# Side-chain preferences of a minibinder against an ArsR-type helix-turn-helix protein

A phenylalanine near the N terminus is the only aromatic residue in a largely helical, leucine-rich site on the target, an HTH arsR-type domain-containing protein from the Terrabacteria group.

Target sequence: MAAIFKVLGEPARLQVLSLIAAQPAKEACVCQLTEPLGLSQPTVSHHLKVLYEAGLLQKERRGTWIFYRLVPERIEALRNALALPTQTH

Starting minibinder, 79 residues: SEHRERVRAAAIVLNFLGYDDSPEAERRREKIFEYLKRNPRMARRVYRMLKDIIEKSGGIAPEQMKRNLKELEEIVKAA

Predicted starting complex, target first:
């Protein structure tokens, strides 16, 4: 629970997810994320690792590159666990 | 608590990132918009988070995400 809050509490991680979502195939390598974010490659790699370990991304090696892709069902599961209060009905 | 409110806002923002354009996701977003109309403080928080994400990405965002931001802006202005 606390780890999930740390994942979502870091604005850069939401920005990483947004940029991946903007790609045609909903996937990106580190190199595609560094320039738009204005962050170093080690910093972007760290955010990707945290998101991957949280289950929000999956990864696939393609030659010398690692591509990260959104896991929609995992994002949905996280959203449902933190869903709107039922008292709003 | 502030911690729970921040996490809830982030979870709502996940619905607006534009990664899912299915009919089910659209219906879910419609329900969230109705909730935010009744909860203007949360609407303002979600709007600012989504806007900051787009601005810090140099305006690079899915088209659906940009449309969601415009809808949120209208909700915040009406409050």

In the starting design, binder helix 1 lies against target F5, L8, L78 and L82, helix 2 reaches target E76 and L84, and helix 3 and the following loop run along the target from L14 to A22. All structures and binding outcomes described here are predicted, and none is measured. Each mutant is built on the running best and compared with it.

## K56->R

Predicted affinity is essentially unchanged by K56->R. The lysine, in binder helix 3, rests against target Q15. Arginine, similarly long and positive, keeps that contact and also reaches target P11, to no evident advantage.

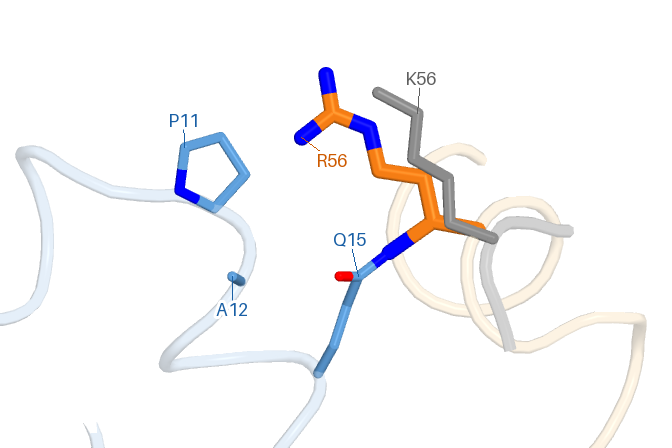
K56->R beside target P11, A12 and Q15, with the old side chain gray, the new one orange and target residues blue. Dashes in these pictures mark polar contacts in a single prediction; some don't hold up in repeat predictions, and the text doesn't count them.

## P62->M

With P62->M, predicted affinity holds level. The binder's loop proline touches target A21 and A22, whereas methionine keeps only A22. Elsewhere, binder L17 replaces binder M65 against target S18, so gains and losses may roughly cancel.

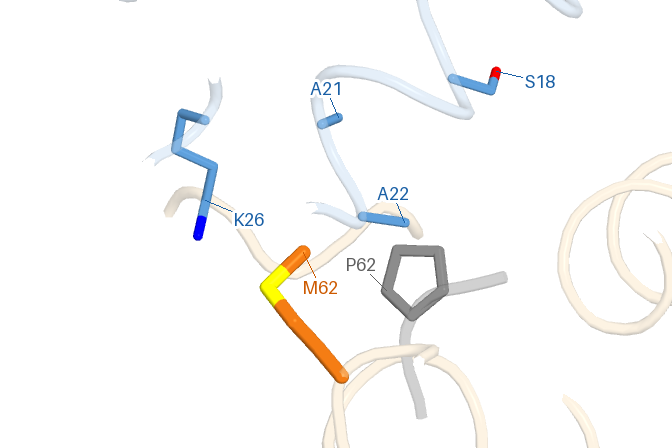
P62->M with target S18, A21, A22 and K26.

## L14->P

Predicted affinity falls with L14->P. This leucine of binder helix 1 sits among target L8, I75 and L78, and the mutant cannot be placed reliably on the target. Proline probably both removes hydrophobic surface and disturbs the helix, since it lacks a backbone amide hydrogen.

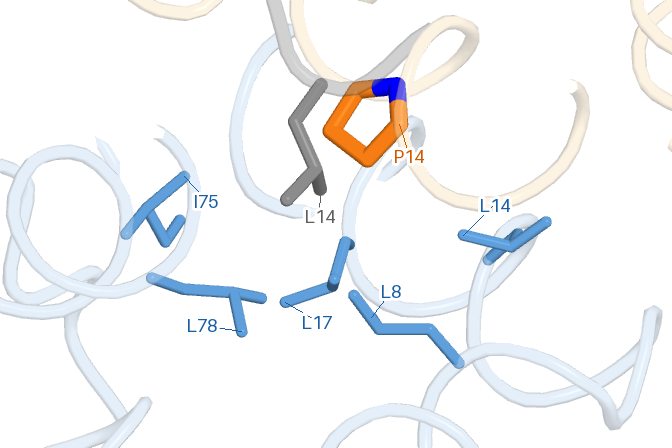
L14->P among target L8, L14, L17, I75 and L78.

## I60->A

The substitution I60->A leaves predicted affinity about where it was. The loop isoleucine leans on target L19, while alanine only grazes target A22. Several other contacts shift, including a new one between binder A10 and target L14, which may offset the loss.

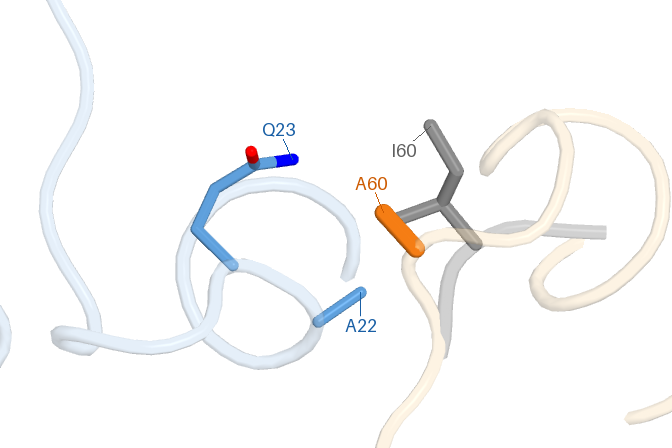
I60->A near target A22 and Q23, with the old binder laid onto the new pose.

## I53->Y

On introducing I53->Y, predicted affinity falls. Isoleucine in binder helix 3 fits against target L14 and Q15, but the tyrosine mutant has no dependable binding geometry. A long aromatic side chain may be too large for the space between the helices.

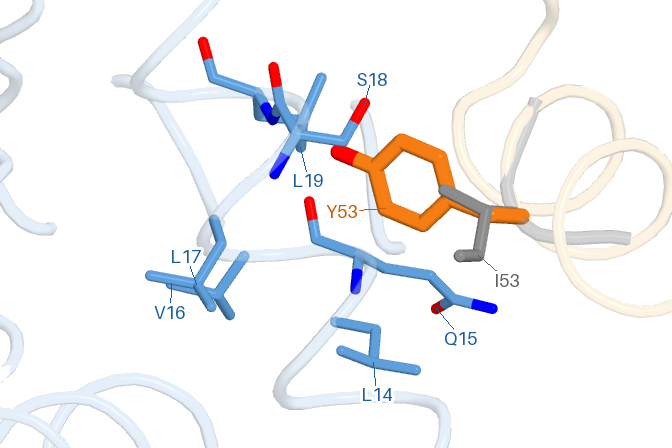
I53->Y laid onto the earlier design's pose, beside target L14, Q15, S18 and L19.

## M49->W

The mutant M49->W shows a fall in predicted affinity. Methionine in helix 3 only brushes target L14, and with tryptophan the modelled complex becomes uncertain. Little direct contact is at stake, so the bulk of the rigid indole is the likelier cause.

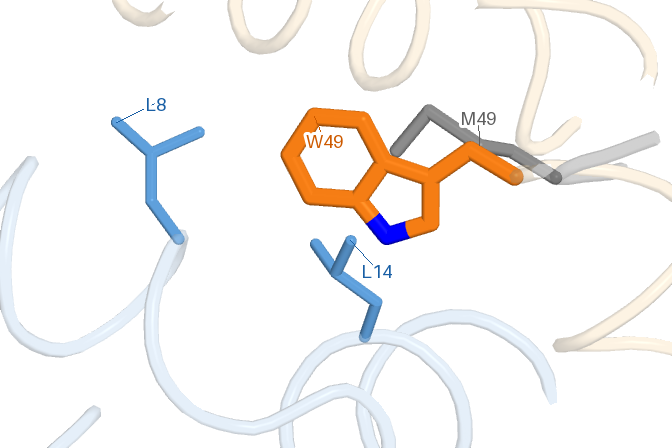
M49->W with target L8 and L14.

## K56->G

No appreciable change in predicted affinity follows K56->G. Packing against target Q15 dwindles to glancing contact with target Q15, P36 and L37. Since arginine and glycine both serve about as well as lysine, this side chain seems to contribute little. The starting design remains the running best.

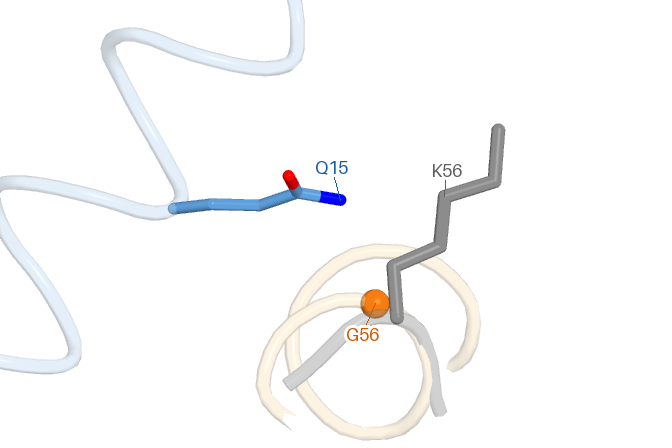
K56->G beside target Q15.

## Y19->I

Predicted affinity rises with Y19->I, and this mutant becomes the running best. Tyrosine, in the loop after binder helix 1, covers target L70, P72 and I75, of which isoleucine keeps L70 and I75. Binder H3 also leaves target F5, and binder N15 loses its hydrogen bond to target R79. These losses do not explain the gain, though a compact aliphatic group may suit the nonpolar patch better.

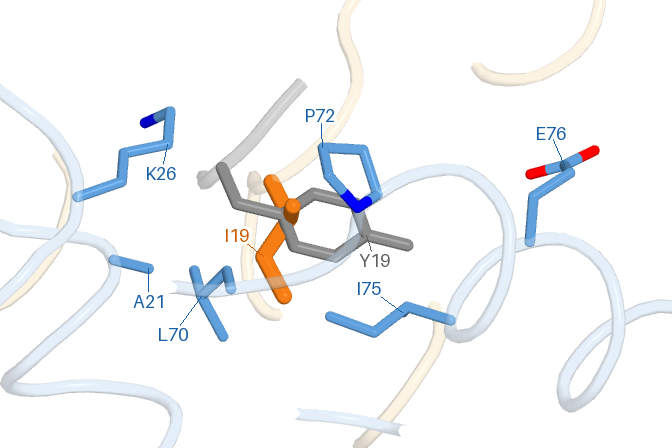
Y19->I with target A21, L70, P72 and I75.

## L17->S

With L17->S, predicted affinity falls sharply. Binder L17, in helix 1, meets the target's own L17, and the serine mutant finds no convincing placement. A small hydroxyl-bearing side chain presumably cannot replace the hydrophobic contact between two leucines.

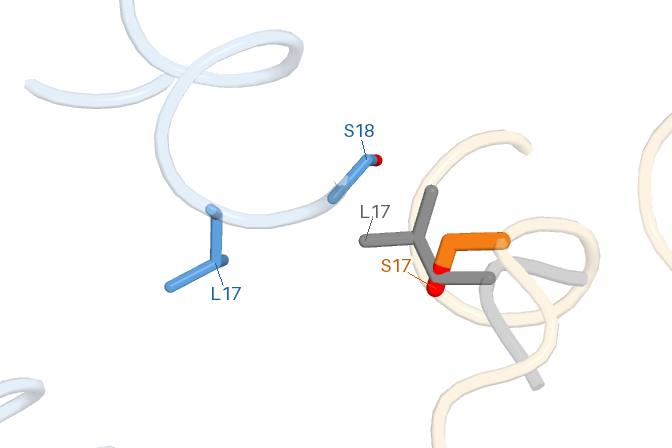
Binder L17->S facing target L17 and S18.

## A10->I

The substitution A10->I brings a rise in predicted affinity and is carried forward. Alanine in helix 1 reaches only target L8, whereas isoleucine spans target F5 and L8. Binder L14 also settles against target L8, as in the starting design. The added carbons appear to fill hydrophobic space that alanine leaves open.

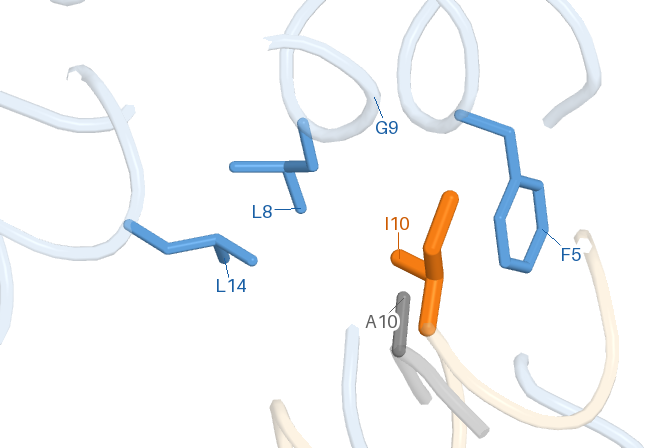
A10->I with target F5, L8, G9 and L14.

## I53->E

Predicted affinity falls for I53->E. Glutamate stays against target Q15 and adds a backbone hydrogen bond with it, but gives up the isoleucine's contact with target L14. Binder L14 also parts from target L8. The new bond apparently does not repay the exchange of nonpolar packing for a charged group.

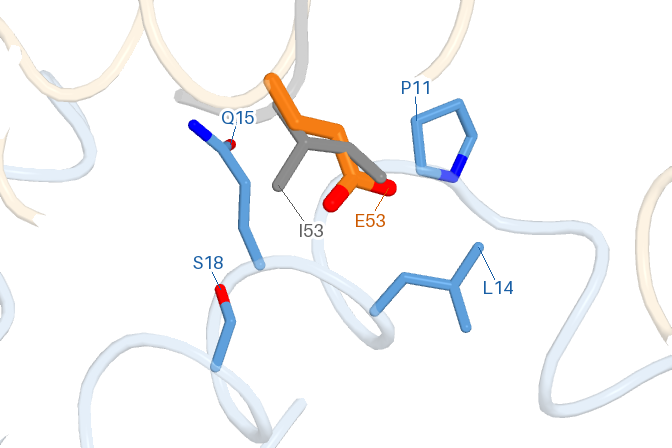
I53->E beside target P11, L14, Q15 and S18.

## S57->F

A fall in predicted affinity accompanies S57->F. Serine, late in helix 3, lightly touches target Q15, L19, P36 and L37. Phenylalanine presses on target Q15 and L37, but binder R8 shifts from target P85 to L82, and binder P62 loses target A21. The ring may make its contacts at the expense of the wider fit.

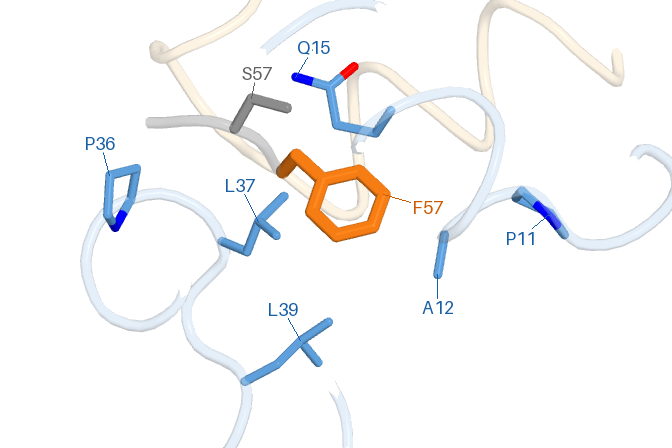
S57->F with target Q15, P36, L37 and L39.

## I60->P

In the I60->P mutant, predicted affinity falls. Isoleucine here contacts target L19 and P36, while proline scarcely reaches L19, and binder P62 lifts away from target A21 and A22. Alanine is tolerated at this position in the starting design, so proline's constraint on the loop is a likelier cause than its smaller size.

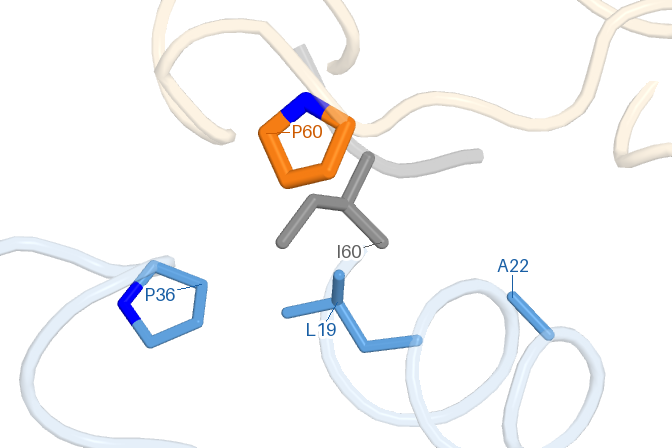
I60->P near target L19, A22 and P36.

## I10->F

Predicted affinity falls steeply with I10->F. Phenylalanine retains the isoleucine's partners, target F5 and L8, and adds target G9 and L14, yet binder L14 loses target L8. The series suggests a size optimum: alanine underfills the space, isoleucine fits, and phenylalanine crowds the neighbouring packing despite touching more of the target.

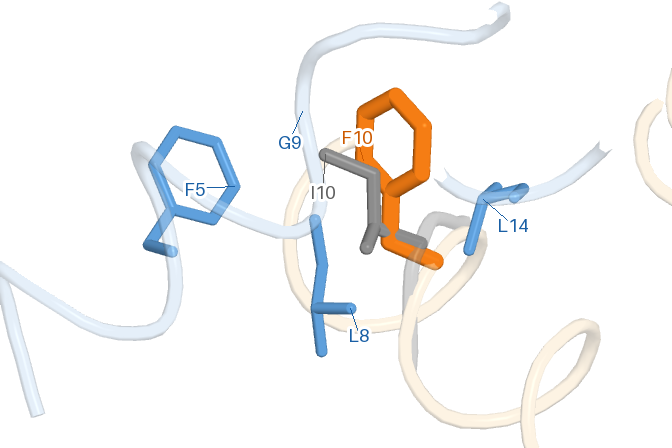
I10->F among target F5, L8, G9 and L14.

## I53->Y with I10 and I19 present

When I53->Y is made in the current running best, predicted affinity falls by a wide margin. Isoleucine again lies against target L14 and Q15, and tyrosine again leaves the docking unresolved. Together with the glutamate result, this points to a preference for a moderately sized nonpolar residue.

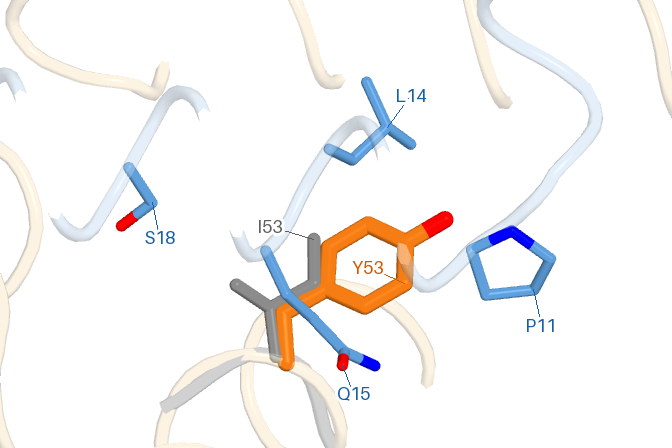
I53->Y laid onto the earlier design's pose, with target P11, L14, Q15 and S18.

## V7->A + Y47->F

The double mutant V7->A + Y47->F has much the same predicted affinity as the running best and is not retained. Alanine in helix 1 still touches target F5, as valine does, and neither aromatic residue at position 47 in helix 3 engages the target consistently. Binder R8 loses target P85 and binder I19 loses target I75, without evident net cost.

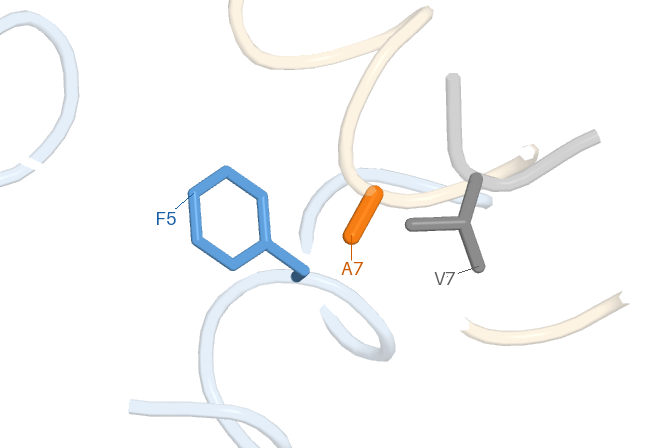
V7->A beside target F5.

## A11->L

With A11->L, predicted affinity rises strongly, giving a new running best. Alanine in helix 1 contacts target F5 and L82, and leucine keeps both while extending to target L78. Binder R8 also gains a hydrogen bond to the backbone of target A83. Leucine suits a helix and probably completes a hydrophobic cluster that a methyl group is too short to fill.

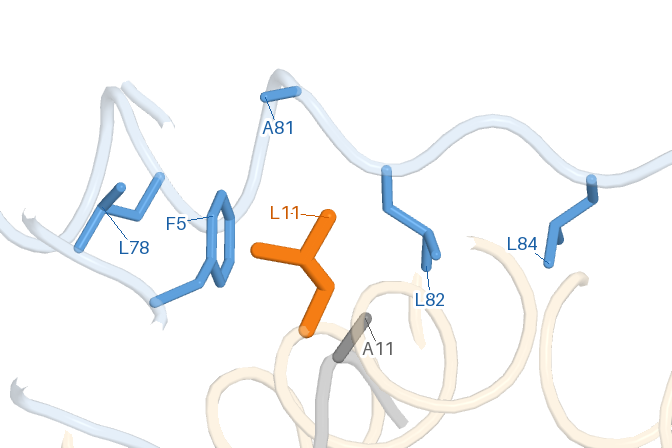
A11->L with target F5, L78, A81, L82 and L84.

## R38->Q + P62->I

Predicted affinity rises for R38->Q + P62->I, and both substitutions are kept. In helix 2, arginine skims target P85 and T86, and glutamine skims target Q87. In the loop, isoleucine takes over the proline's contacts with target A21 and A22. Binder I19 gains target A21 and binder D52 forms a hydrogen bond to target Q15, while binder S57 leaves target L19. The binder may sit more favorably overall, but neither substitution can be credited alone.

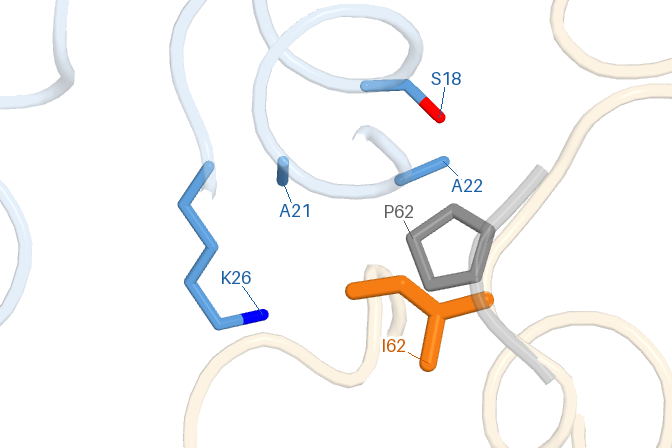
P62->I with target S18, A21, A22 and K26.

## N15->L

A large fall in predicted affinity follows N15->L. Asparagine in helix 1 lies against target R79 and hydrogen-bonds to its backbone, whereas the leucine mutant yields no trustworthy complex. Leucine is similar in size but its side chain cannot form that bond, which suggests that this position needs polarity.

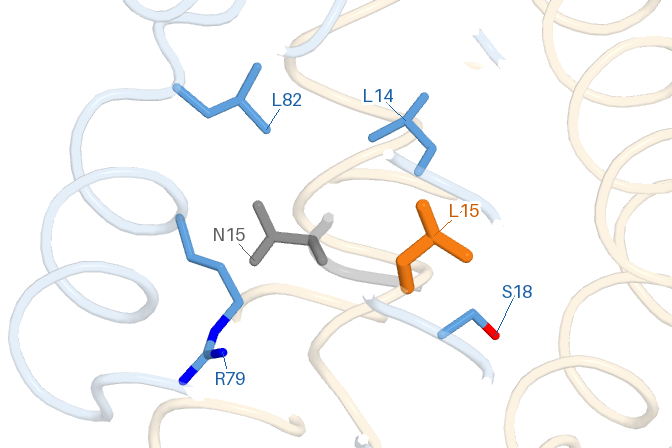
N15->L laid onto the earlier design's pose, with target L14, S18, R79 and L82.

## The resulting design and the target's preferences

The overall best design carries A10->I + A11->L + Y19->I + R38->Q + P62->I, and its predicted affinity is far above that of the start. Its interface is modelled with confidence.

Final sequence: SEHRERVRAILIVLNFLGIDDSPEAERRREKIFEYLKQNPRMARRVYRMLKDIIEKSGGIAIEQMKRNLKELEEIVKAA

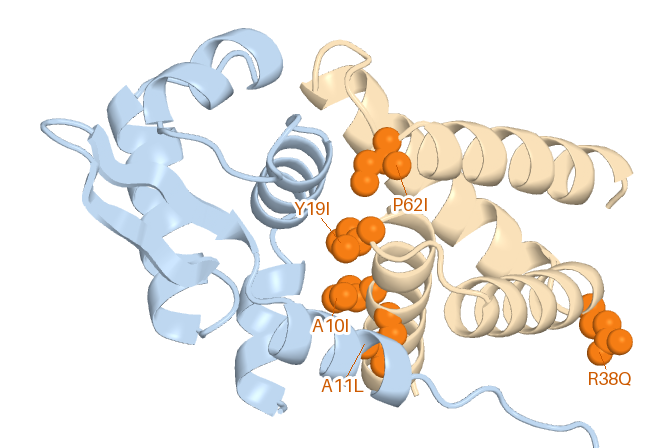
The whole final complex, with the target pale blue, the binder pale orange and side chains that differ from the start as orange spheres.

The predictions favor an aliphatic face on binder helix 1, matched in size to the surface formed by target F5, L8, L78 and L82. This means isoleucine at binder position 10 and leucines at 11 and 14, with a further leucine at 17. Isoleucine is also favored at binder position 19, against target A21 and L70, and at 53, against target L14 and Q15. Isoleucine at 62 is supported only in combination with glutamine at 38.

Among polar residues, the predictions favor keeping binder N15 for its hydrogen bond to the backbone of target R79. The final model also has salt bridges from binder D20 to target R79 and from binder R28 to target E76, and hydrogen bonds from binder R8 and D52, although no mutant tests these directly. Binder position 56 appears permissive.

The changes to avoid in the binder, on these predictions, are proline at 14 or 60, serine at 17, glutamate at 53, leucine at 15, and bulky aromatic rings at 10, 49, 53 or 57. As modelled, this target prefers medium-sized, branched hydrophobic side chains, with a polar partner kept opposite its R79.